Fitting a helical minibinder to a charged β-sheet surface

A β-sheet that displays nonpolar side chains among charged ones sets a binder two tasks: covering the nonpolar surface, and accommodating neighbours that are otherwise well solvated by water. The target here, a cytosolic protein from Bacillaceae or possibly one domain of it, offers such a site to a 65-residue minibinder. All structures and binding effects described below are inferred by computation, not observed in experiments.

Target sequence: MSGIKTLLKRFRSECETSDKQEEEVLQTHYYKSMQNGTFNAVLELFSSSQYDILSESKDRGEITIRKNGTPQLFIVATVIGVRPLETAVDFKLSTDKGKILGTYSVLKAQIKNYYDVLDGKLTRVR

Starting binder: NNYKKARNFIPRKRAHFAKISFENGSIDYKKLKDEYDFLYEFYKKAFEKELLEELEEVEKLLKEQ

Predicted structure:
Amino acid sequence: MSGIKTLLKRFRSECETSDKQEEEVLQTHYYKSMQNGTFNAVLELFSSSQYDILSESKDRGEITIRKNGTPQLFIVATVIGVRPLETAVDFKLSTDKGKILGTYSVLKAQIKNYYDVLDGKLTRVR
Amino acid sequence: NNYKKARNFIPRKRAHFAKISFENGSIDYKKLKDEYDFLYEFYKKAFEKELLEELEEVEKLLKEQ
Repeated sequence: MSGIKTLLKRFRSECETSDKQEEEVLQTHYYKSMQNGTFNAVLELFSSSQYDILSESKDRGEITIRKNGTPQLFIVATVIGVRPLETAVDFKLSTDKGKILGTYSVLKAQIKNYYDVLDGKLTRVR
Repeated sequence: NNYKKARNFIPRKRAHFAKISFENGSIDYKKLKDEYDFLYEFYKKAFEKELLEELEEVEKLLKEQ
């Protein structure tokens, strides 16, 4: 019995990347890099005080993060090697704010920023 | 809580990239099967349709062996 606060678990706005995304900015980036090195680069995205690392596992390529602020963001990153020197990075961002115009655009802009930073540190192959 | 919903995203990505890794020759049948079995156990607890779709694709590859 948890009806009152369980509703706060329902994300009303979310944005994620995948190979099958229609918008190019949300298509998965692949880097010519080893999984462990790519993981370290992804982890660095969240090194400032505005982020709390909720969980991480380098071996599984999984990171969950909370970005503090208004709105507060919940972030999931996956870092999965698909060849010895090719690693895929995906993000899912969500917020607990209700339907607010512009929220999706904010989430999408954050994903673009994370990918832009990674593209500058690593060699993107697709 | 928020990270439980993130758990559904993660297994979908694990399944998708396990398939790609197998097709690339980066993992063998045993590794693909082990990942499938692990993720299938997660599915029994979560009832997530998108994870099922990814697991069906992995199952197809396993049956082609």

The binder lays its first helix across the target's strands, running from target F74 past V76 and T78 to I80 and V82. Target residues E16, R60, E62, D90 and K92 place charges along this path. Each candidate is compared with the parent sequence, the best design up to that point, and its mutations are carried forward only if it becomes the new parent.

Candidate 1 carries N2I, replacing an asparagine at the start of the first helix that rests against target F74. The mutation is predicted to be very harmful. The binder can no longer be placed reliably on the target, so there are no new contacts to explain the loss. An aromatic neighbour is evidently no guarantee that a more hydrophobic residue will suit.

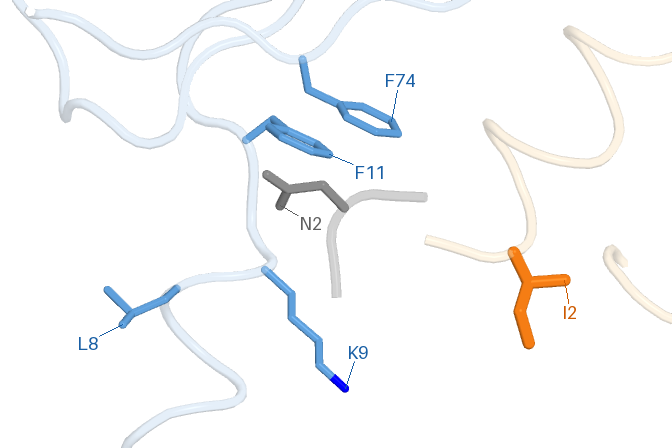
N2I overlaid on the parent pose near target L8, K9, F11 and F74, with the old side chain gray, the new one orange and target residues blue. Each close-up shows one of several predicted models, with close polar atoms joined by dashes; the text counts only contacts that most of the models share.

Candidate 2 combines P11A and F17Y in the first helix. The proline has no lasting target contact, while the phenylalanine sits against target Y30, I80, V82 and A88. The predicted effect is positive, and this becomes the parent sequence. Tyrosine keeps those neighbours and adds a hydrogen bond to target D90. Binder K5 and R14 gain salt bridges to target E14 and E62, while binder Y3 leaves target F74 and binder N24 loses its hydrogen bond to target R83. The new hydroxyl may help, as may removing a proline that interrupts helical hydrogen bonding, but their contributions cannot be separated.

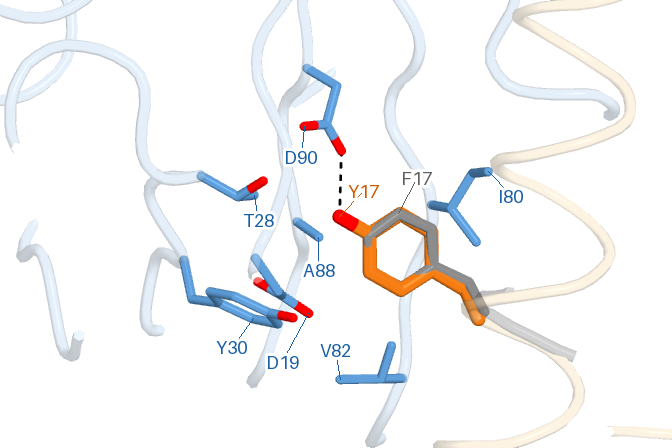
F17Y among target Y30, I80, V82, A88 and D90.

Candidate 3 pairs A6L with R14P. The alanine lies against target F74 and V76, and the arginine bridges to target E62 near R60. By the model, this candidate is much less likely to bind, and no dependable bound arrangement emerges. Leucine may crowd a close approach to the sheet, and proline may distort the helix; either could be enough.

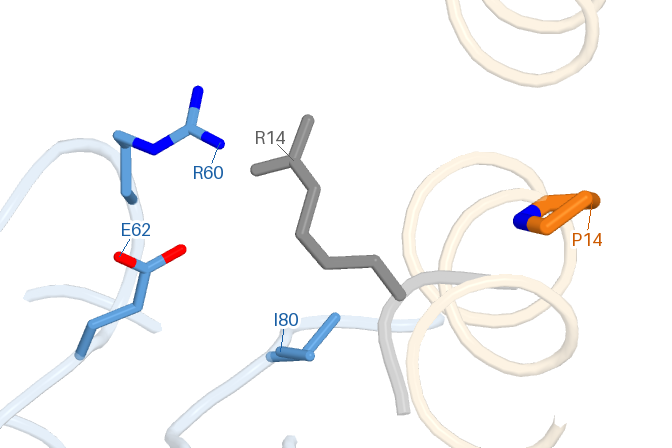
R14P overlaid on the parent pose beside target R60, E62 and I80.

Candidate 4 makes the mutation K5I, removing a lysine that forms a salt bridge with target E14. It is predicted to be harmless, though it brings no gain and is not kept. Isoleucine instead touches target F74 and K92. Nonpolar contact may compensate for the lost ion pair, or neither interaction may contribute much.

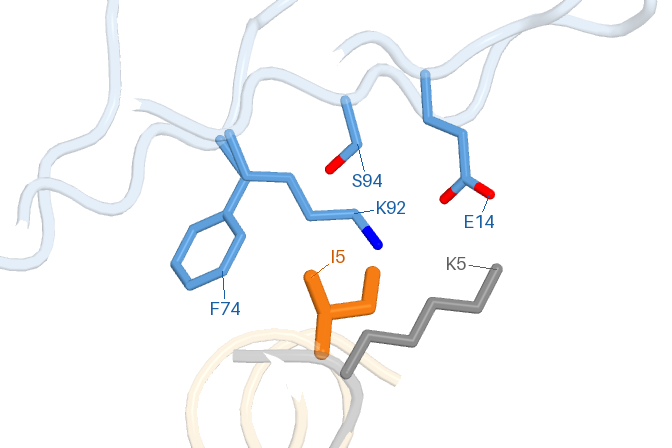
K5I with target E14, F74, K92 and S94.

Candidate 5 changes the same lysine by K5R and adds F9Q. The phenylalanine lies across target V76, T78, D90, F91 and K92 and also reaches E16. The predicted effect is negative. Arginine only grazes target E14, and glutamine keeps just target V76 and K92. Reduced coverage of the sheet is a plausible cause, although the salt bridges to target E14 and E62 disappear as well.

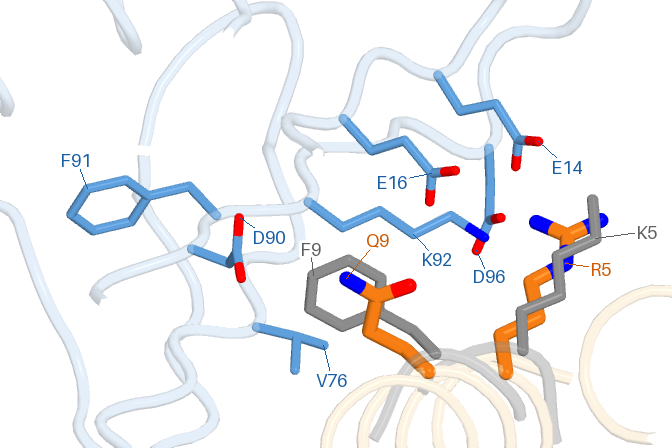
K5R and F9Q near target E14, E16, V76, D90, F91 and K92.

Candidate 6 carries K13L and R14E. The lysine touches target T78, pairs with target D90 and donates a hydrogen bond to the backbone of target T17; the arginine pairs with target E62. Together the mutations are predicted to be very harmful, and the binder's placement becomes uncertain. Leucine cannot supply the lysine's polar bonds, and glutamate would face an acidic former partner. Both are reasonable suspects.

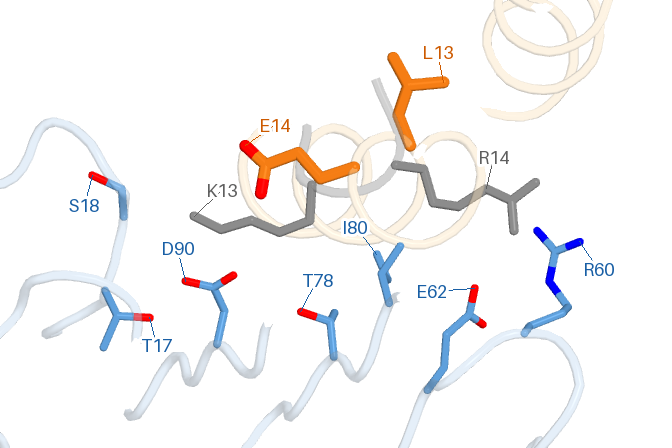
K13L and R14E overlaid on the parent pose near target T17, R60, E62, T78 and D90.

Candidate 7 joins H16R to S26A. The histidine hydrogen-bonds to target D19, and the serine, in the loop after the first helix, bonds to the backbone of target V82. The predicted effect is neutral, so the parent sequence stays. Arginine forms a salt bridge with target D19 but approaches the positive K20 beside it. Alanine loses the backbone bond, while binder N24 regains its bond to target R83. These gains and losses may roughly cancel.

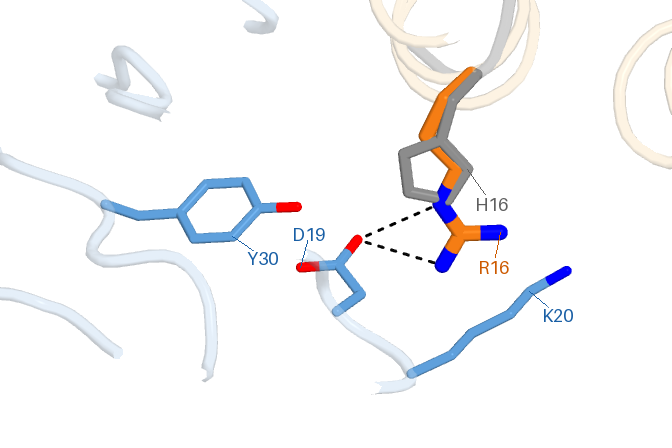
H16R beside target D19, K20 and Y30.

Candidate 8 introduces S21A at a helix position that only brushes target G81 and V82. The mutation is predicted to be harmless but no improvement. Alanine makes the same glancing contact, which suggests that the serine hydroxyl contributes little here.

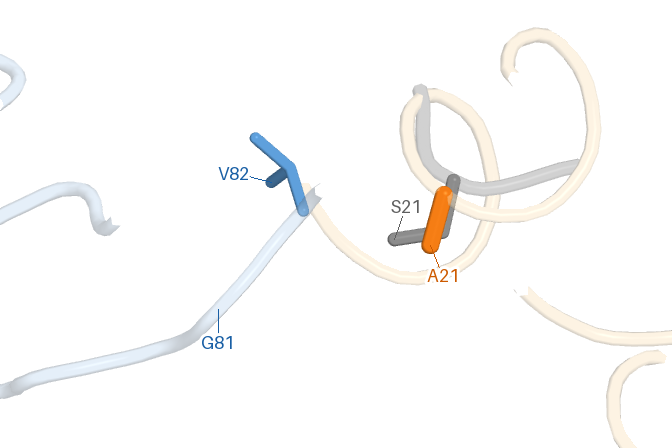
S21A next to target G81 and V82.

Candidate 9 combines R12H and K13W. The arginine forms a salt bridge with target E16 close to K92, and the lysine engages target T17, T78 and D90. The predicted effect is strongly negative, with no trustworthy model of the complex. Removing positive partners for the target's carboxylates may be responsible, and the bulky indole may also fit poorly. As in candidate 6, the lysine's own share is unresolved.

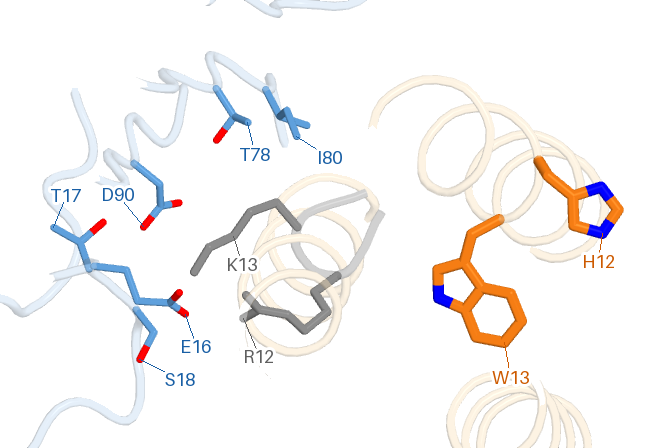
R12H and K13W overlaid on the parent pose near target E16, T17, T78 and D90.

Candidate 10 carries F9H alone, changing the ring that spans the sheet from target V76 and T78 to D90, F91 and K92. By the model, it is much less likely to bind. Histidine retains target E16, V76 and K92 but loses T78, D90 and F91, and binder A6 parts from target V76. A smaller, more polar ring seems a poor replacement for the broad nonpolar face of phenylalanine.

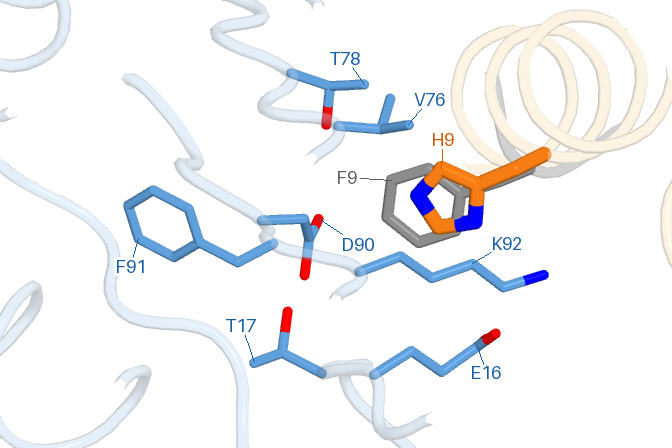
F9H with target E16, V76, T78, D90, F91 and K92.

Candidate 11 replaces the same sheet-spanning ring through F9L. This is predicted to be harmful. Leucine also reaches target E16, V76 and K92 while missing T78, D90 and F91. It costs less than histidine, perhaps because it remains nonpolar, but hydrophobicity without the ring's shape and reach appears insufficient.

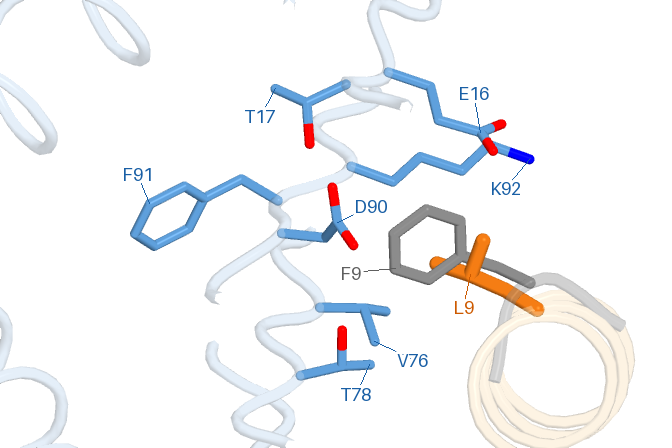
F9L among target E16, V76, T78, D90, F91 and K92.

Candidate 12 carries Y17I, replacing the tyrosine that covers target Y30, I80, V82 and A88 and bonds to D90. The predicted effect is neutral, and tyrosine stays in the parent sequence. Isoleucine keeps target I80, V82 and A88 but gives up Y30 and D90, while binder S21 gains a hydrogen bond to the backbone of target V82. Covering the aliphatic patch may be this position's main job, which cautions against crediting the hydroxyl for candidate 2.

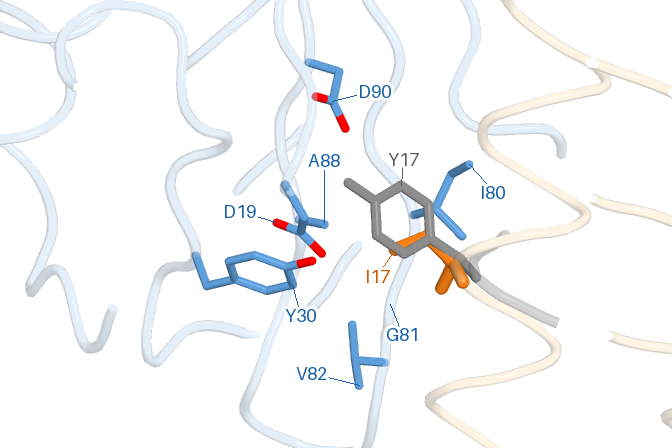
Y17I with target Y30, I80, V82, A88 and D90.

Candidate 13 pairs N2V, at the residue touching target F74, with F9D, at the ring lying over target V76, T78 and their neighbours. The model makes it less likely to bind. Valine still touches target F74. Aspartate forms a salt bridge with target K92, but sits near the negative E16 and abandons the rest of the ring's footprint. The ion pair probably fails to replace that coverage, though valine may share the blame.

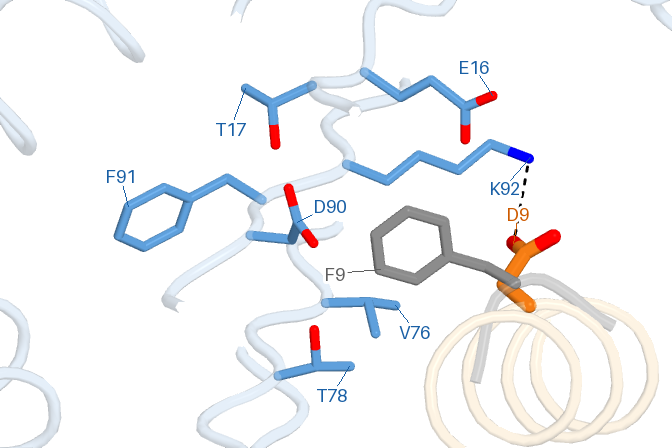
F9D near target E16, V76, T78, D90 and K92.

Candidate 14 introduces F47K in a binder loop, where the phenylalanine has no persistent contact with the target. The mutation is predicted to be very helpful and joins P11A and F17Y in the parent sequence. Lysine makes no persistent contact either. Binder N24 recovers its hydrogen bond to target R83 and binder R14 loses its bridge to target E62, but these shifts do not explain so large a gain. One possibility is that a polar residue in this loop better suits the binder's own fold.

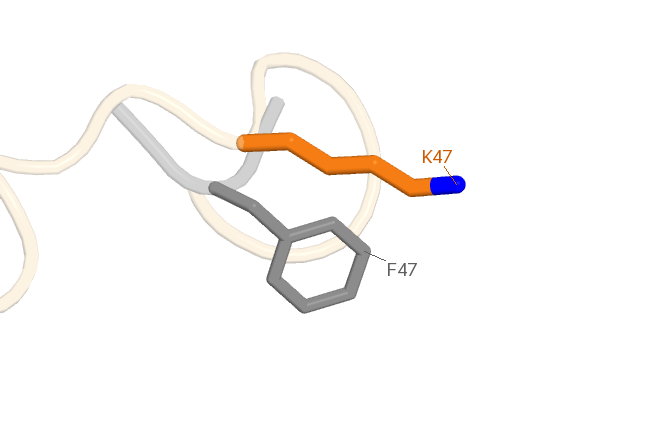
F47K, with no target residue close enough to be drawn.

Candidate 15 combines F9W with N24Y. The phenylalanine covers the sheet around target V76 and T78, and the asparagine, at the far end of the helix, hydrogen-bonds to target R83 and the backbone of V82. The predicted effect is negative. Tryptophan preserves most of the ring's contacts and bonds to target E16, while tyrosine trades the asparagine's bonds for others to target E86 and R126. The contacts give no clear reason for the decline, though either larger side chain may fit less comfortably.

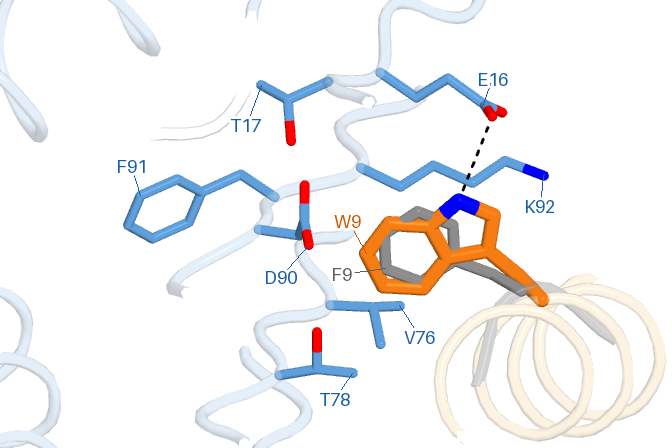
F9W among target E16, V76, T78, D90, F91 and K92.

Candidate 16 carries A6L and N24H, altering the alanine against target F74 and V76 and the asparagine bonded to target V82 and R83. The pair is predicted to be very harmful. Leucine touches only target V76, binder N2 also loses target F74, and histidine merely skims target R83. Extra bulk may lift the start of the helix, which would agree with candidate 3, but the lost hydrogen bonds could matter as much.

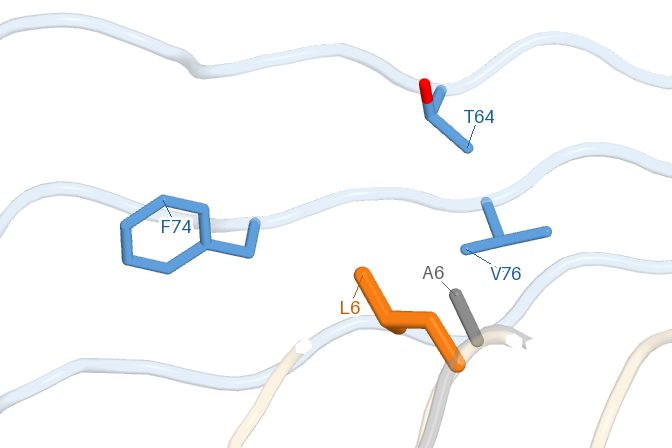
A6L beside target T64, F74 and V76.

Candidate 17 pairs R14L with D28T. In this parent the arginine lies near the like-charged target R60, and the aspartate occupies a loop with no regular target contact. By the model, the candidate is about as likely to bind as its parent and is not adopted. Leucine lightly touches target E62 and I80, and threonine stays clear of the target. Removing the possible repulsion seems to bring no net benefit.

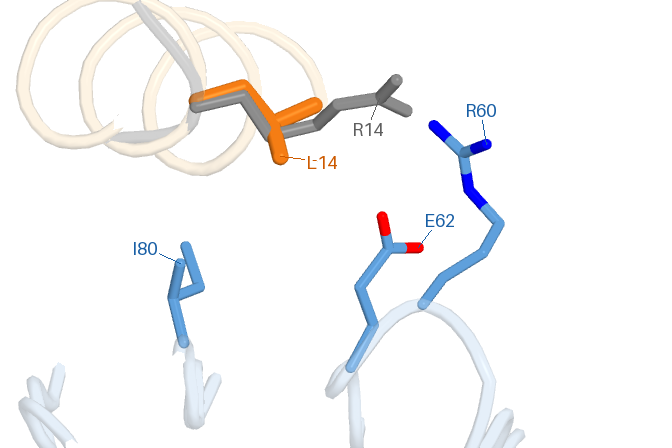
R14L with target R60, E62 and I80.

Candidate 18 shortens the same arginine, beside target R60, through R14A. The predicted effect is strongly negative. Alanine makes only faint contact with target R60 and I80. Binder E35 gains a salt bridge to target R60, and binder N24 loses its bond to target R83. These changes do not readily account for the size of the penalty.

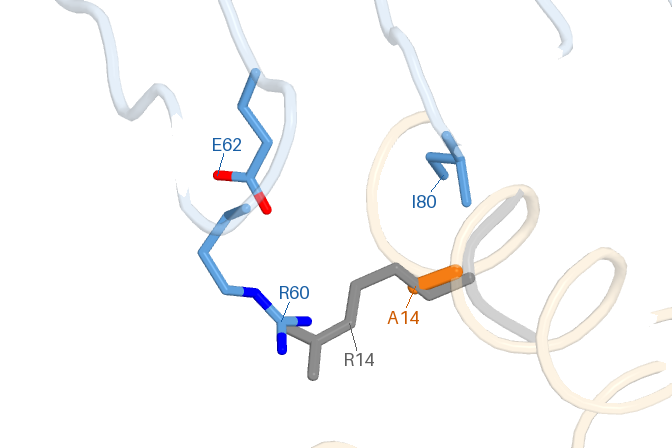
R14A near target R60, E62 and I80.

Candidate 19 carries R14S, again removing the positive charge next to target R60. It is predicted to be harmless, and the parent sequence is unchanged. Serine grazes target R60 and I80 much as alanine does. Neither lost charge nor lost length therefore explains the alanine result, which should not be turned into a rule.

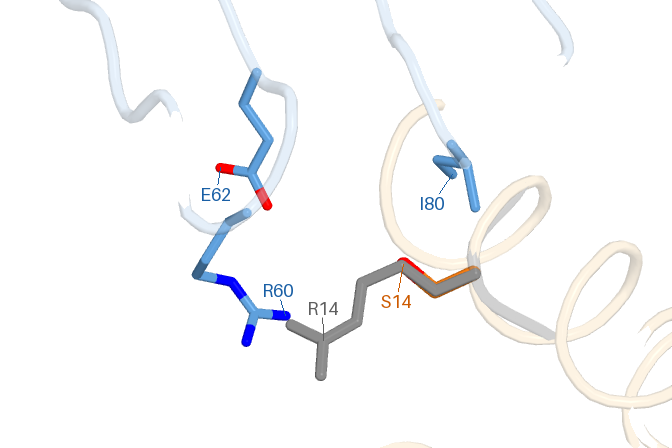
R14S beside target R60, E62 and I80.

The best design of the series is candidate 14, carrying P11A, F17Y and F47K. Its interface is modelled with confidence, and it is predicted to be much more likely to bind than the starting design.

Final binder: NNYKKARNFIARKRAHYAKISFENGSIDYKKLKDEYDFLYEFYKKAKEKELLEELEEVEKLLKEQ

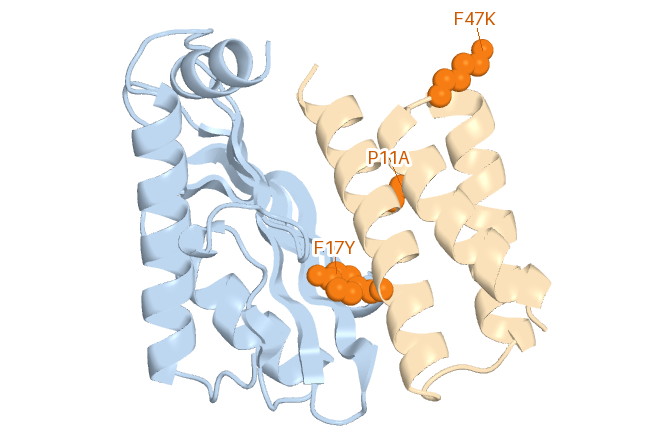
The final complex, with the target pale blue, the binder pale orange and the side chains changed by P11A, F17Y and F47K as orange spheres.

For this target, the predictions favor a helix that covers the sheet's nonpolar patches and offers polar partners along their edges. The clearest preference is for phenylalanine at binder position 9, over target V76 and T78. Histidine and leucine are each unfavorable alone, and glutamine, aspartate and tryptophan each appear in unfavorable pairs. Binder position 17 is more permissive, with tyrosine or isoleucine covering target I80, V82 and A88.

Around these contacts, the favored binder keeps N2 and a small A6 against target F74, R12 and K13 opposite target E16 and D90, and N24 bonded to target V82 and R83. Apart from the penalty for isoleucine at position 2, this advice rests on paired mutations and is less certain. Binder positions 5, 16, 21, 26 and 28 tolerate some change, and position 14 accepts serine or leucine although alanine fares poorly.

The predictions argue against proline in the contact helix, extra bulk where it meets the sheet closely, and removal of the positive charges facing target E16 and D90. They also strongly favor lysine over phenylalanine at binder position 47, so residues outside the interface deserve attention alongside those within it.